Biochemist: The target is a tetratricopeptide repeat protein from Dinophyceae: MLYTDYGFTLVALGRFEEAVGPLQQGLTRNAAVPHAQNALGYAFANMQMLQEAQDAFAQGLEYDPENPLIWSNLAVVWMAAGAFQQAAQGLEKALALETGP

The starting binder is an antibody Fv: VH: QVQLPESGPRLVKPSETLSLTCSVSGESINTNIYYWTWIRQHPGKGLEWIGNIGLGGIAYYSPSLKTRLTISIDTSKNQFYLRLNSATAADTAVYYCARQKKRLPEDDSKGRGMDVWGQGTTVTVSS VL: DIVMTQSPLSLPVTPGEPASISCRSSQSLVDVEGLNNLDWYLQKPGQSPQLLIYLVSNRASGVPDRFSGSGSGTYFTLKISRVEAEDVGVYYCMQRKHSLGTFGQGTKVEIK

How does it sit?

Structural biologist: All structures and binding outcomes here are computed, not measured. H: and L: mark the antibody's heavy and light chains, each numbered sequentially; target residues have no prefix.

The heavy chain gathers around Q51 and E52. H:Y35 and H:K102 rest against Q51 and engage E52 by a hydrogen bond and a salt bridge, respectively. The backbones of H:R103 and H:L104 hydrogen-bond to Q51, while H:L55 and H:I58 cover M49. The light chain meets Q54 and W78 through CDR-L1, and D55 through E62 with CDR-L3.

Biochemist: What does L:V32->Y do?

Structural biologist: Predicted affinity falls sharply. The valine nestles against Q54, A58, L74 and W78, and the tyrosine variant cannot be placed reliably. The ring is probably too large for this mostly hydrophobic patch.

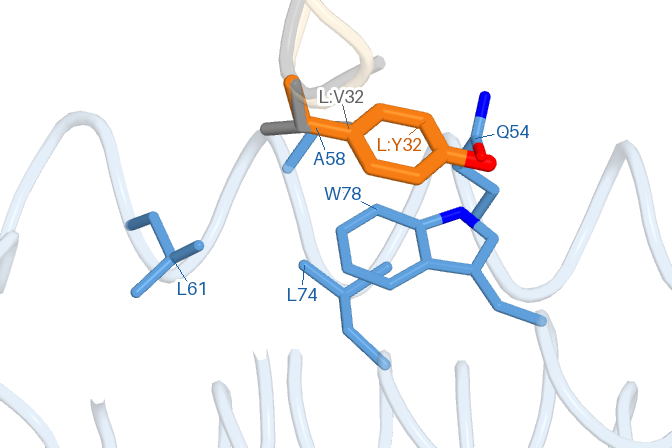
L:V32->Y overlaid on the earlier pose, with the old side chain gray, the new one orange and target residues Q54, A58, L74 and W78 blue. In every panel, a dashed line is a polar contact in that particular model; the description keeps to bonds found in a majority of the models.

Biochemist: And L:V32->S with L:E33->D and L:S99->P?

Structural biologist: That variant comes out far behind in the prediction, with no dependable pose. Serine offers less nonpolar surface than valine, aspartate shortens the reach to Q54, and proline lacks serine's hydroxyl for bonding to D55. Any of these could contribute.

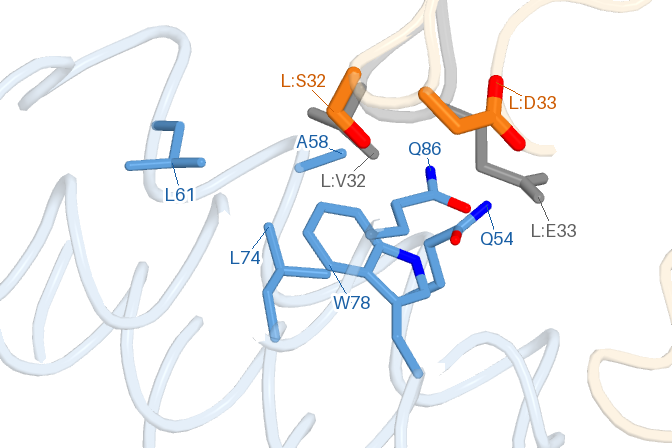
L:V32->S and L:E33->D overlaid on the earlier pose, near Q54, L74, W78 and Q86.

Biochemist: How about H:K102->R?

Structural biologist: Predicted binding is greatly reduced. Arginine keeps the charge that pairs with E52, yet the pose becomes uncertain. Its broader tip may not fit where lysine lies along Q51.

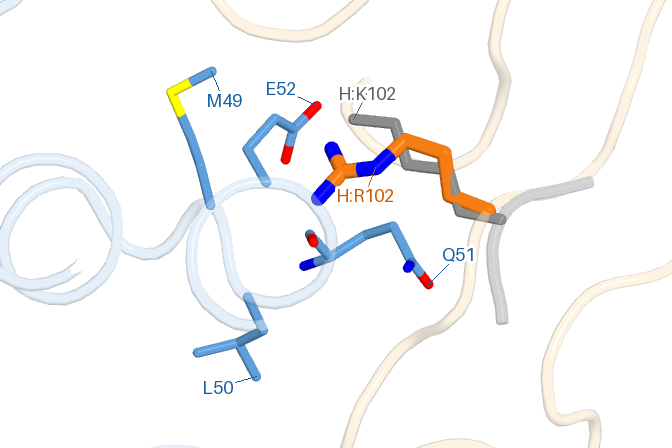
H:K102->R overlaid on the earlier pose, beside Q51 and E52.

Biochemist: What about H:N32->R, H:L55->R and L:E33->Q together?

Structural biologist: The modelled interaction gets much weaker. The original residues bond to the Q48 backbone, cover M49 and bond to Q54, respectively. With no trustworthy new pose and several changes at once, the cause is open.

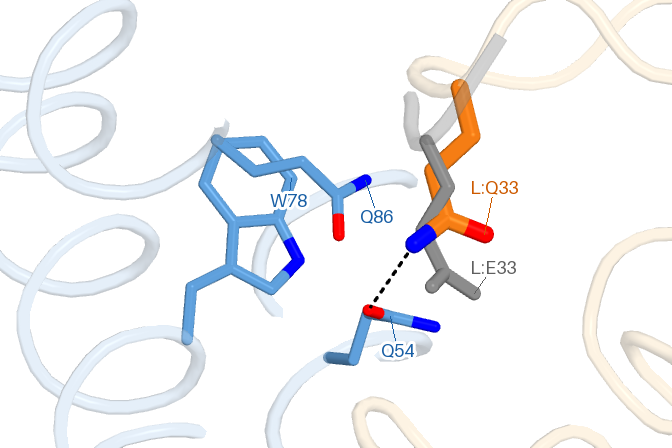
L:E33->Q with Q54, W78 and Q86.

Biochemist: And L:E33->N alone?

Structural biologist: Predicted affinity falls. Glutamate lies against Q54, W78 and Q86 and hydrogen-bonds to Q54. Asparagine bonds to each but packs only against W78, and L:H98 loses its bond to E62. The new hydrogen bonds apparently do not repay those losses.

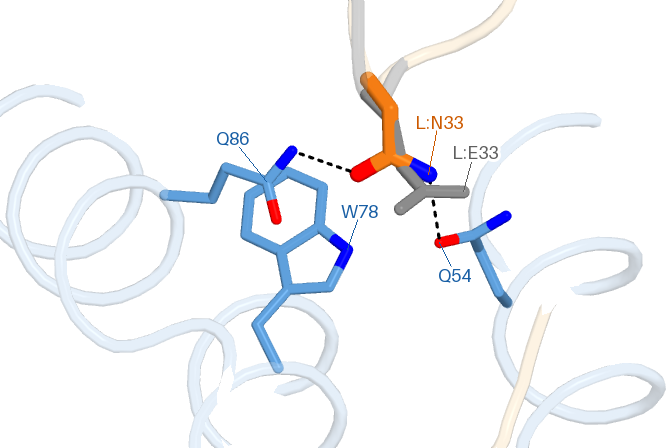
L:E33->N with Q54, W78 and Q86.

Biochemist: What happens with L:S99->Q?

Structural biologist: It lands far behind in the prediction. Serine hydrogen-bonds to D55, whereas glutamine leaves the placement unresolved. Though also polar, it may be too long for that spot.

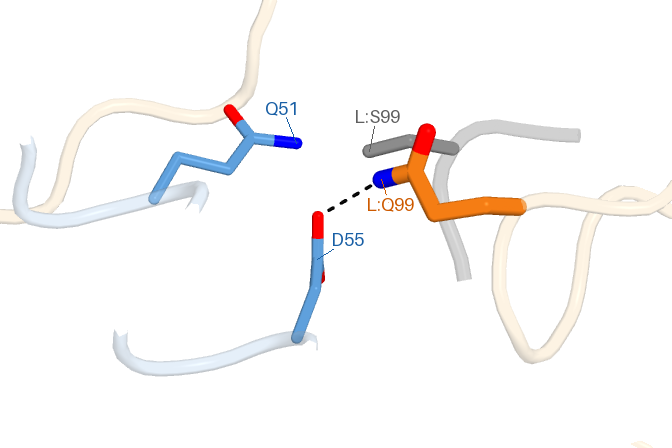
L:S99->Q with Q51 and D55.

Biochemist: And H:K102->G?

Structural biologist: Predicted affinity drops steeply, and no reliable pose emerges. Glycine has no side chain to lie along Q51 or pair with E52, so lysine looks like an anchor.

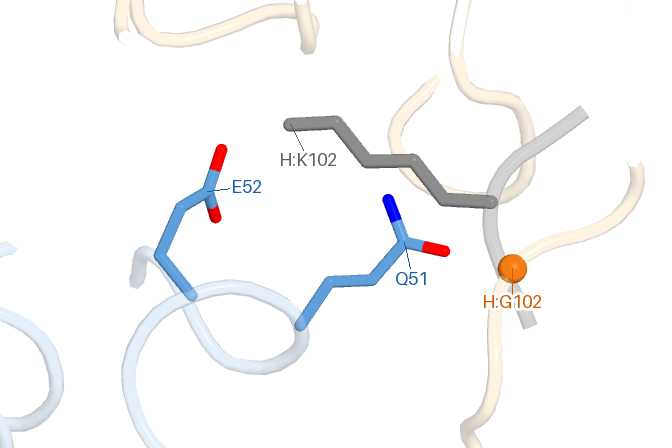
H:K102->G with Q51 and E52.

Biochemist: How does H:K102->H fare with L:E33->M and L:K97->Y?

Structural biologist: Predicted binding is much reduced, and the arrangement is uncertain. Histidine, shorter and mostly neutral, probably cannot maintain the E52 salt bridge. But methionine also removes a polar partner for Q54, and tyrosine replaces a lysine grazing E62, so blame cannot be assigned.

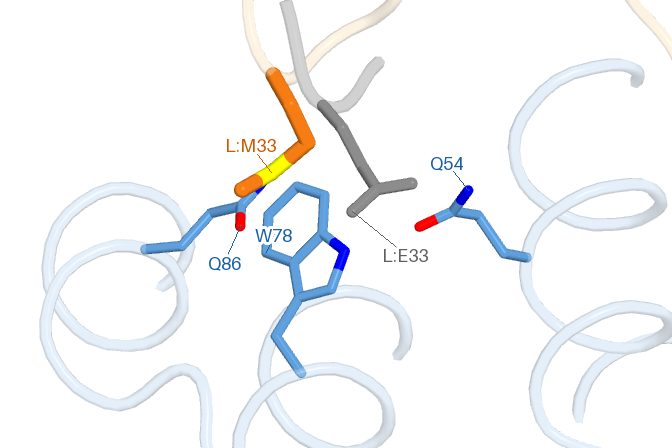
L:E33->M overlaid on the earlier pose, near Q54, W78 and Q86.

Biochemist: What of H:N32->F, H:R103->Y and L:E33->D?

Structural biologist: The modelled interaction gets weaker. Phenylalanine trades the Q48 backbone bond for contact with M49, and tyrosine keeps the backbone bond to Q51. The shorter aspartate hardly reaches Q54, W78 or Q86. Elsewhere, L:H98 stops packing against Q59, and L:D31 comes near D55, where like charges may repel.

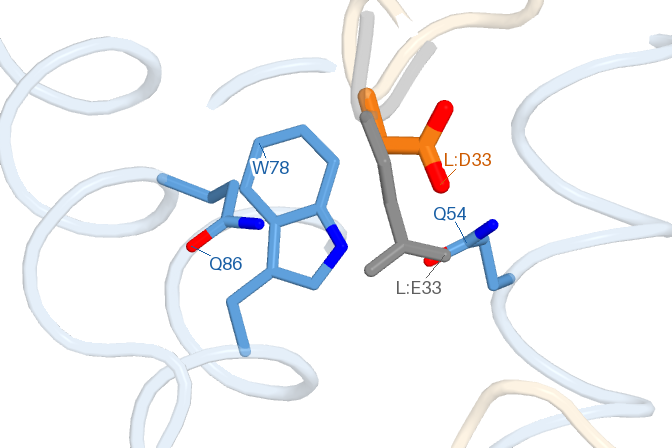
L:E33->D with Q54, W78 and Q86.

Biochemist: And H:R103->P?

Structural biologist: This one comes out behind in the prediction. Proline touches Q51 but loses the backbone bond, plausibly because it lacks an amide hydrogen or reshapes the loop. H:Y60 gains a bond to D55, but H:Y35 loses its bond to E52, and L:E33 lets go of Q54.

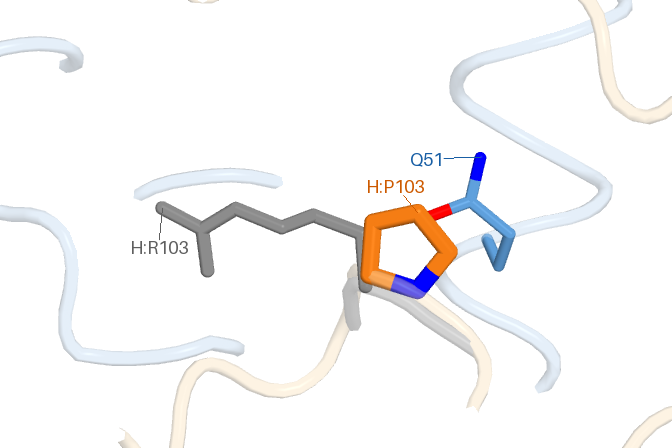
H:R103->P with Q51.

Biochemist: What do H:N32->R, H:L55->R and H:K101->R give?

Structural biologist: A large fall in predicted affinity, without a credible pose. Bulky cations replace the partners of Q48 and M49, which seems likelier to matter than the change at H:K101, a residue with no stable target contact.

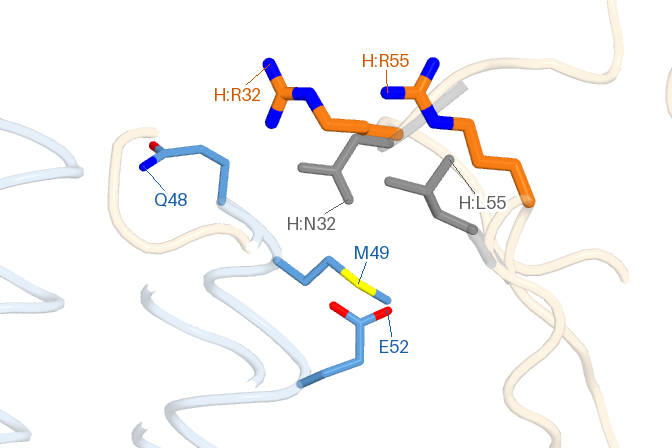
H:N32->R and H:L55->R overlaid on the earlier pose, near Q48, M49 and E52.

Biochemist: How about L:V32->F?

Structural biologist: The modelled interaction becomes far weaker, and the placement is doubtful. Phenylalanine fares like tyrosine despite lacking the hydroxyl, suggesting that valine's site by A58, L74 and W78 has no room for a ring.

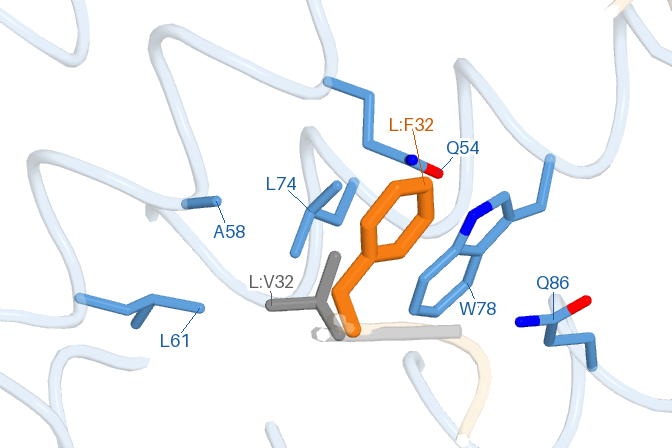
L:V32->F overlaid on the earlier pose, near Q54, A58, L74 and W78.

Biochemist: And H:L55->R by itself?

Structural biologist: Predicted binding is sharply reduced, with no settled pose. Leucine's nonpolar side chain presumably suits M49 better than a long, charged one. This substitution could account for both earlier variants containing it, though that does not clear their other changes.

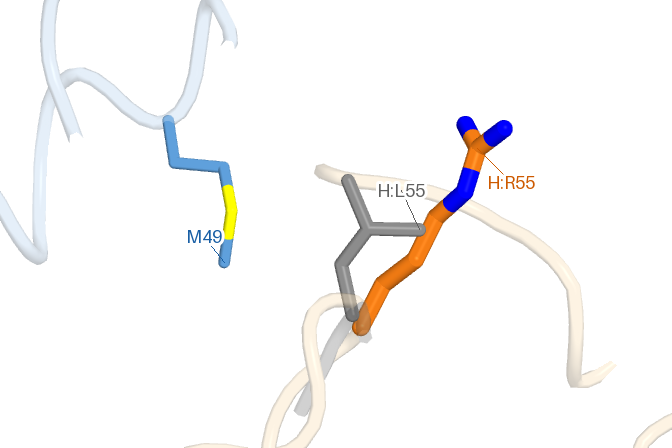
H:L55->R overlaid on the earlier pose, beside M49.

Biochemist: What does H:G56->K do?

Structural biologist: Predicted affinity rises, and this variant replaces the starting design as the current lead. Glycine makes no lasting contact, while lysine lies against E17 and M47 and forms a salt bridge with E17. That charge pairing probably drives the gain. H:K66 also picks up a hydrogen bond to T28, while L:E33 loses its packing against W78.

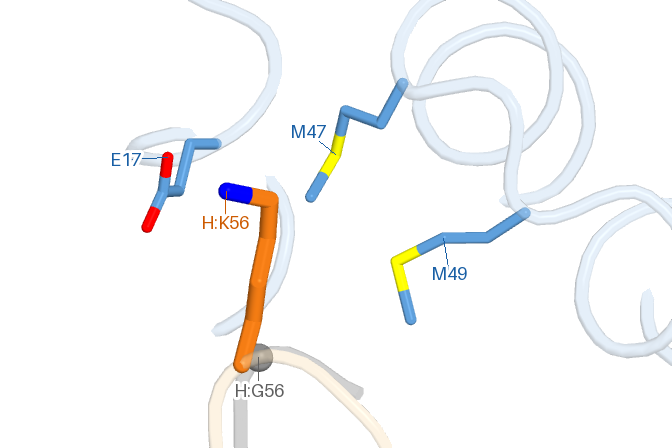
H:G56->K with E17, M47 and M49.

Biochemist: From there, what about H:K56->E, H:P105->Q and L:E33->L?

Structural biologist: The prediction puts it far behind the current lead. Glutamate touches M49 but gives up the E17 bridge and sits near E52, a likely repulsion. Glutamine, like the proline, only brushes the target. Leucine meets Q54, W78 and Q86 without the Q54 hydrogen bond. The H:N32 bond to Q48, H:L55 contact with M49 and L:S99 bond to D55 also disappear.

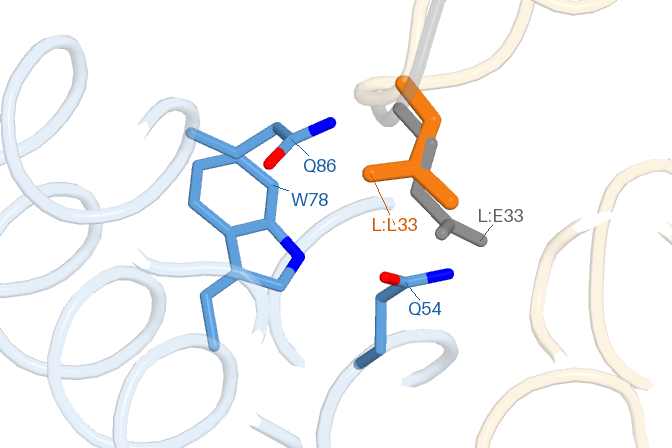
L:E33->L with Q54, W78 and Q86.

Biochemist: And H:K101->H, H:R103->N and L:H98->K?

Structural biologist: Predicted binding is improved, so these join H:K56 in the current lead. H:H101 still has no stable contact, and H:N103 preserves the backbone bond to Q51. L:K98 stays against A58, hydrogen-bonds to Q59 and turns histidine's hydrogen bond with E62 into a salt bridge.

H:P105 now meets A81, and H:E106 bonds to it backbone to backbone. H:K56 shifts from M47 to M49, while the bonds from H:K66 to T28 and L:E33 to Q54 are lost. The new salt bridge plausibly helps, but no substitution is isolated.

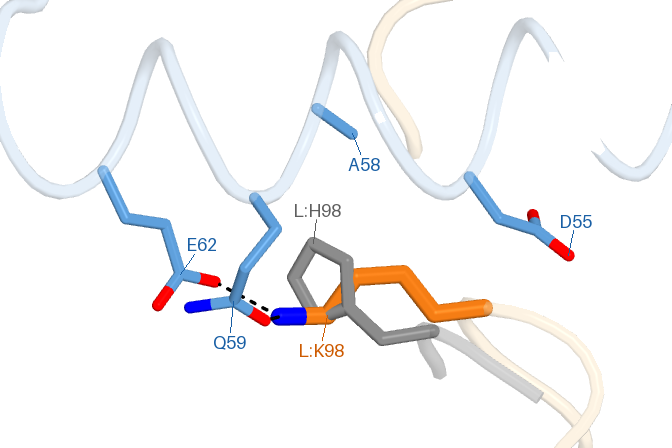
L:H98->K with D55, A58, Q59 and E62.

Biochemist: What happens with L:S99->I?

Structural biologist: The modelled interaction weakens relative to the current lead. Isoleucine contacts Q51, E52 and D55, but a nonpolar group among those acids seems a poor trade for serine's hydrogen bond to D55. H:K56 moves back to M47, and H:P105 and H:E106 lose their hold on A81.

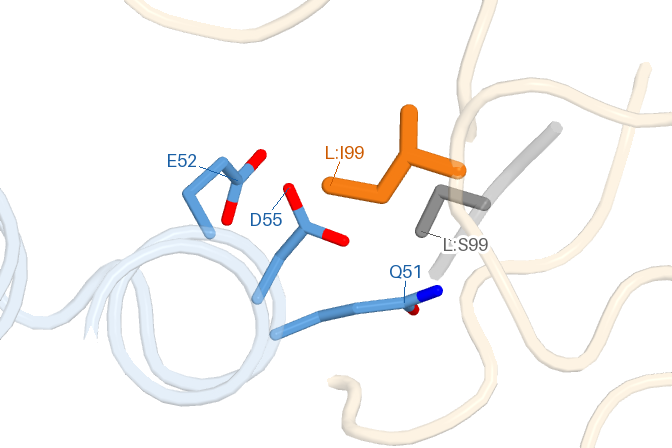
L:S99->I with Q51, E52 and D55.

Biochemist: And H:Y35->T?

Structural biologist: Predicted affinity falls. Tyrosine lies across Q51 and E52 and bonds to E52; threonine, probably too short, keeps no steady contact. The same A81 contacts vanish, as does the packing of L:E33 against Q86.

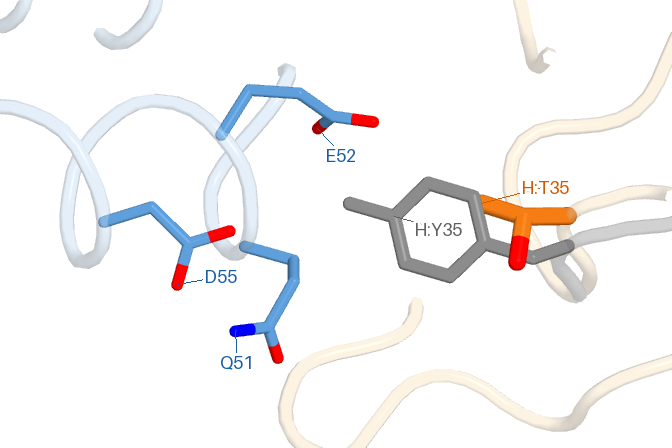
H:Y35->T with Q51, E52 and D55.

Biochemist: Which design is best overall?

Structural biologist: The one carrying H:G56->K, H:K101->H, H:R103->N and L:H98->K. It comes out far ahead of the start in the prediction, with a confidently modelled interface.

Its sequence is: VH: QVQLPESGPRLVKPSETLSLTCSVSGESINTNIYYWTWIRQHPGKGLEWIGNIGLKGIAYYSPSLKTRLTISIDTSKNQFYLRLNSATAADTAVYYCARQHKNLPEDDSKGRGMDVWGQGTTVTVSS VL: DIVMTQSPLSLPVTPGEPASISCRSSQSLVDVEGLNNLDWYLQKPGQSPQLLIYLVSNRASGVPDRFSGSGSGTYFTLKISRVEAEDVGVYYCMQRKKSLGTFGQGTKVEIK

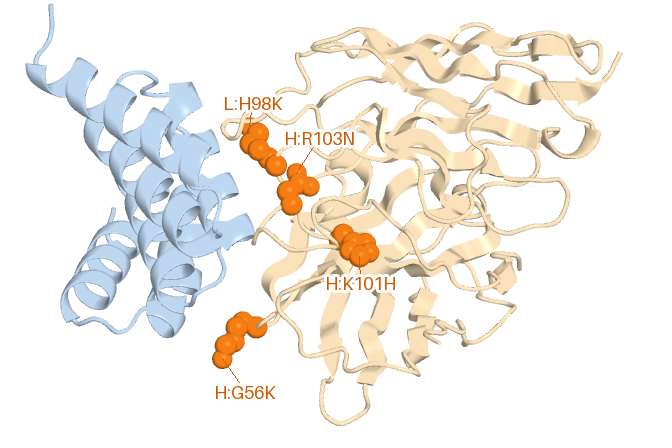
The final complex, with the target pale blue, the binder pale orange and side chains that differ from the start as orange spheres.

Biochemist: So what does this target want from a binder?

Structural biologist: The predictions favor lysines facing its glutamates: H:K56 at E17, H:K102 at E52 and, less certainly, L:K98 at E62. They favor modest nonpolar side chains on its hydrophobic patches, with L:V32 by L74 and W78, and H:L55 and H:I58 on M49. H:Y35 supplies a ring and hydroxyl for E52, and L:S99 a small hydrogen-bond donor for D55. CDR-H3 holds Q51 and A81 largely through backbone bonds, and no variant replacing L:E33 comes out ahead.

They disfavor aromatic rings at L:32, arginine at H:55, proline at H:103, a short residue at H:35, larger ones at L:99 and probably an acid at H:56. At H:102, charge alone appears insufficient, since even arginine cannot stand in for lysine.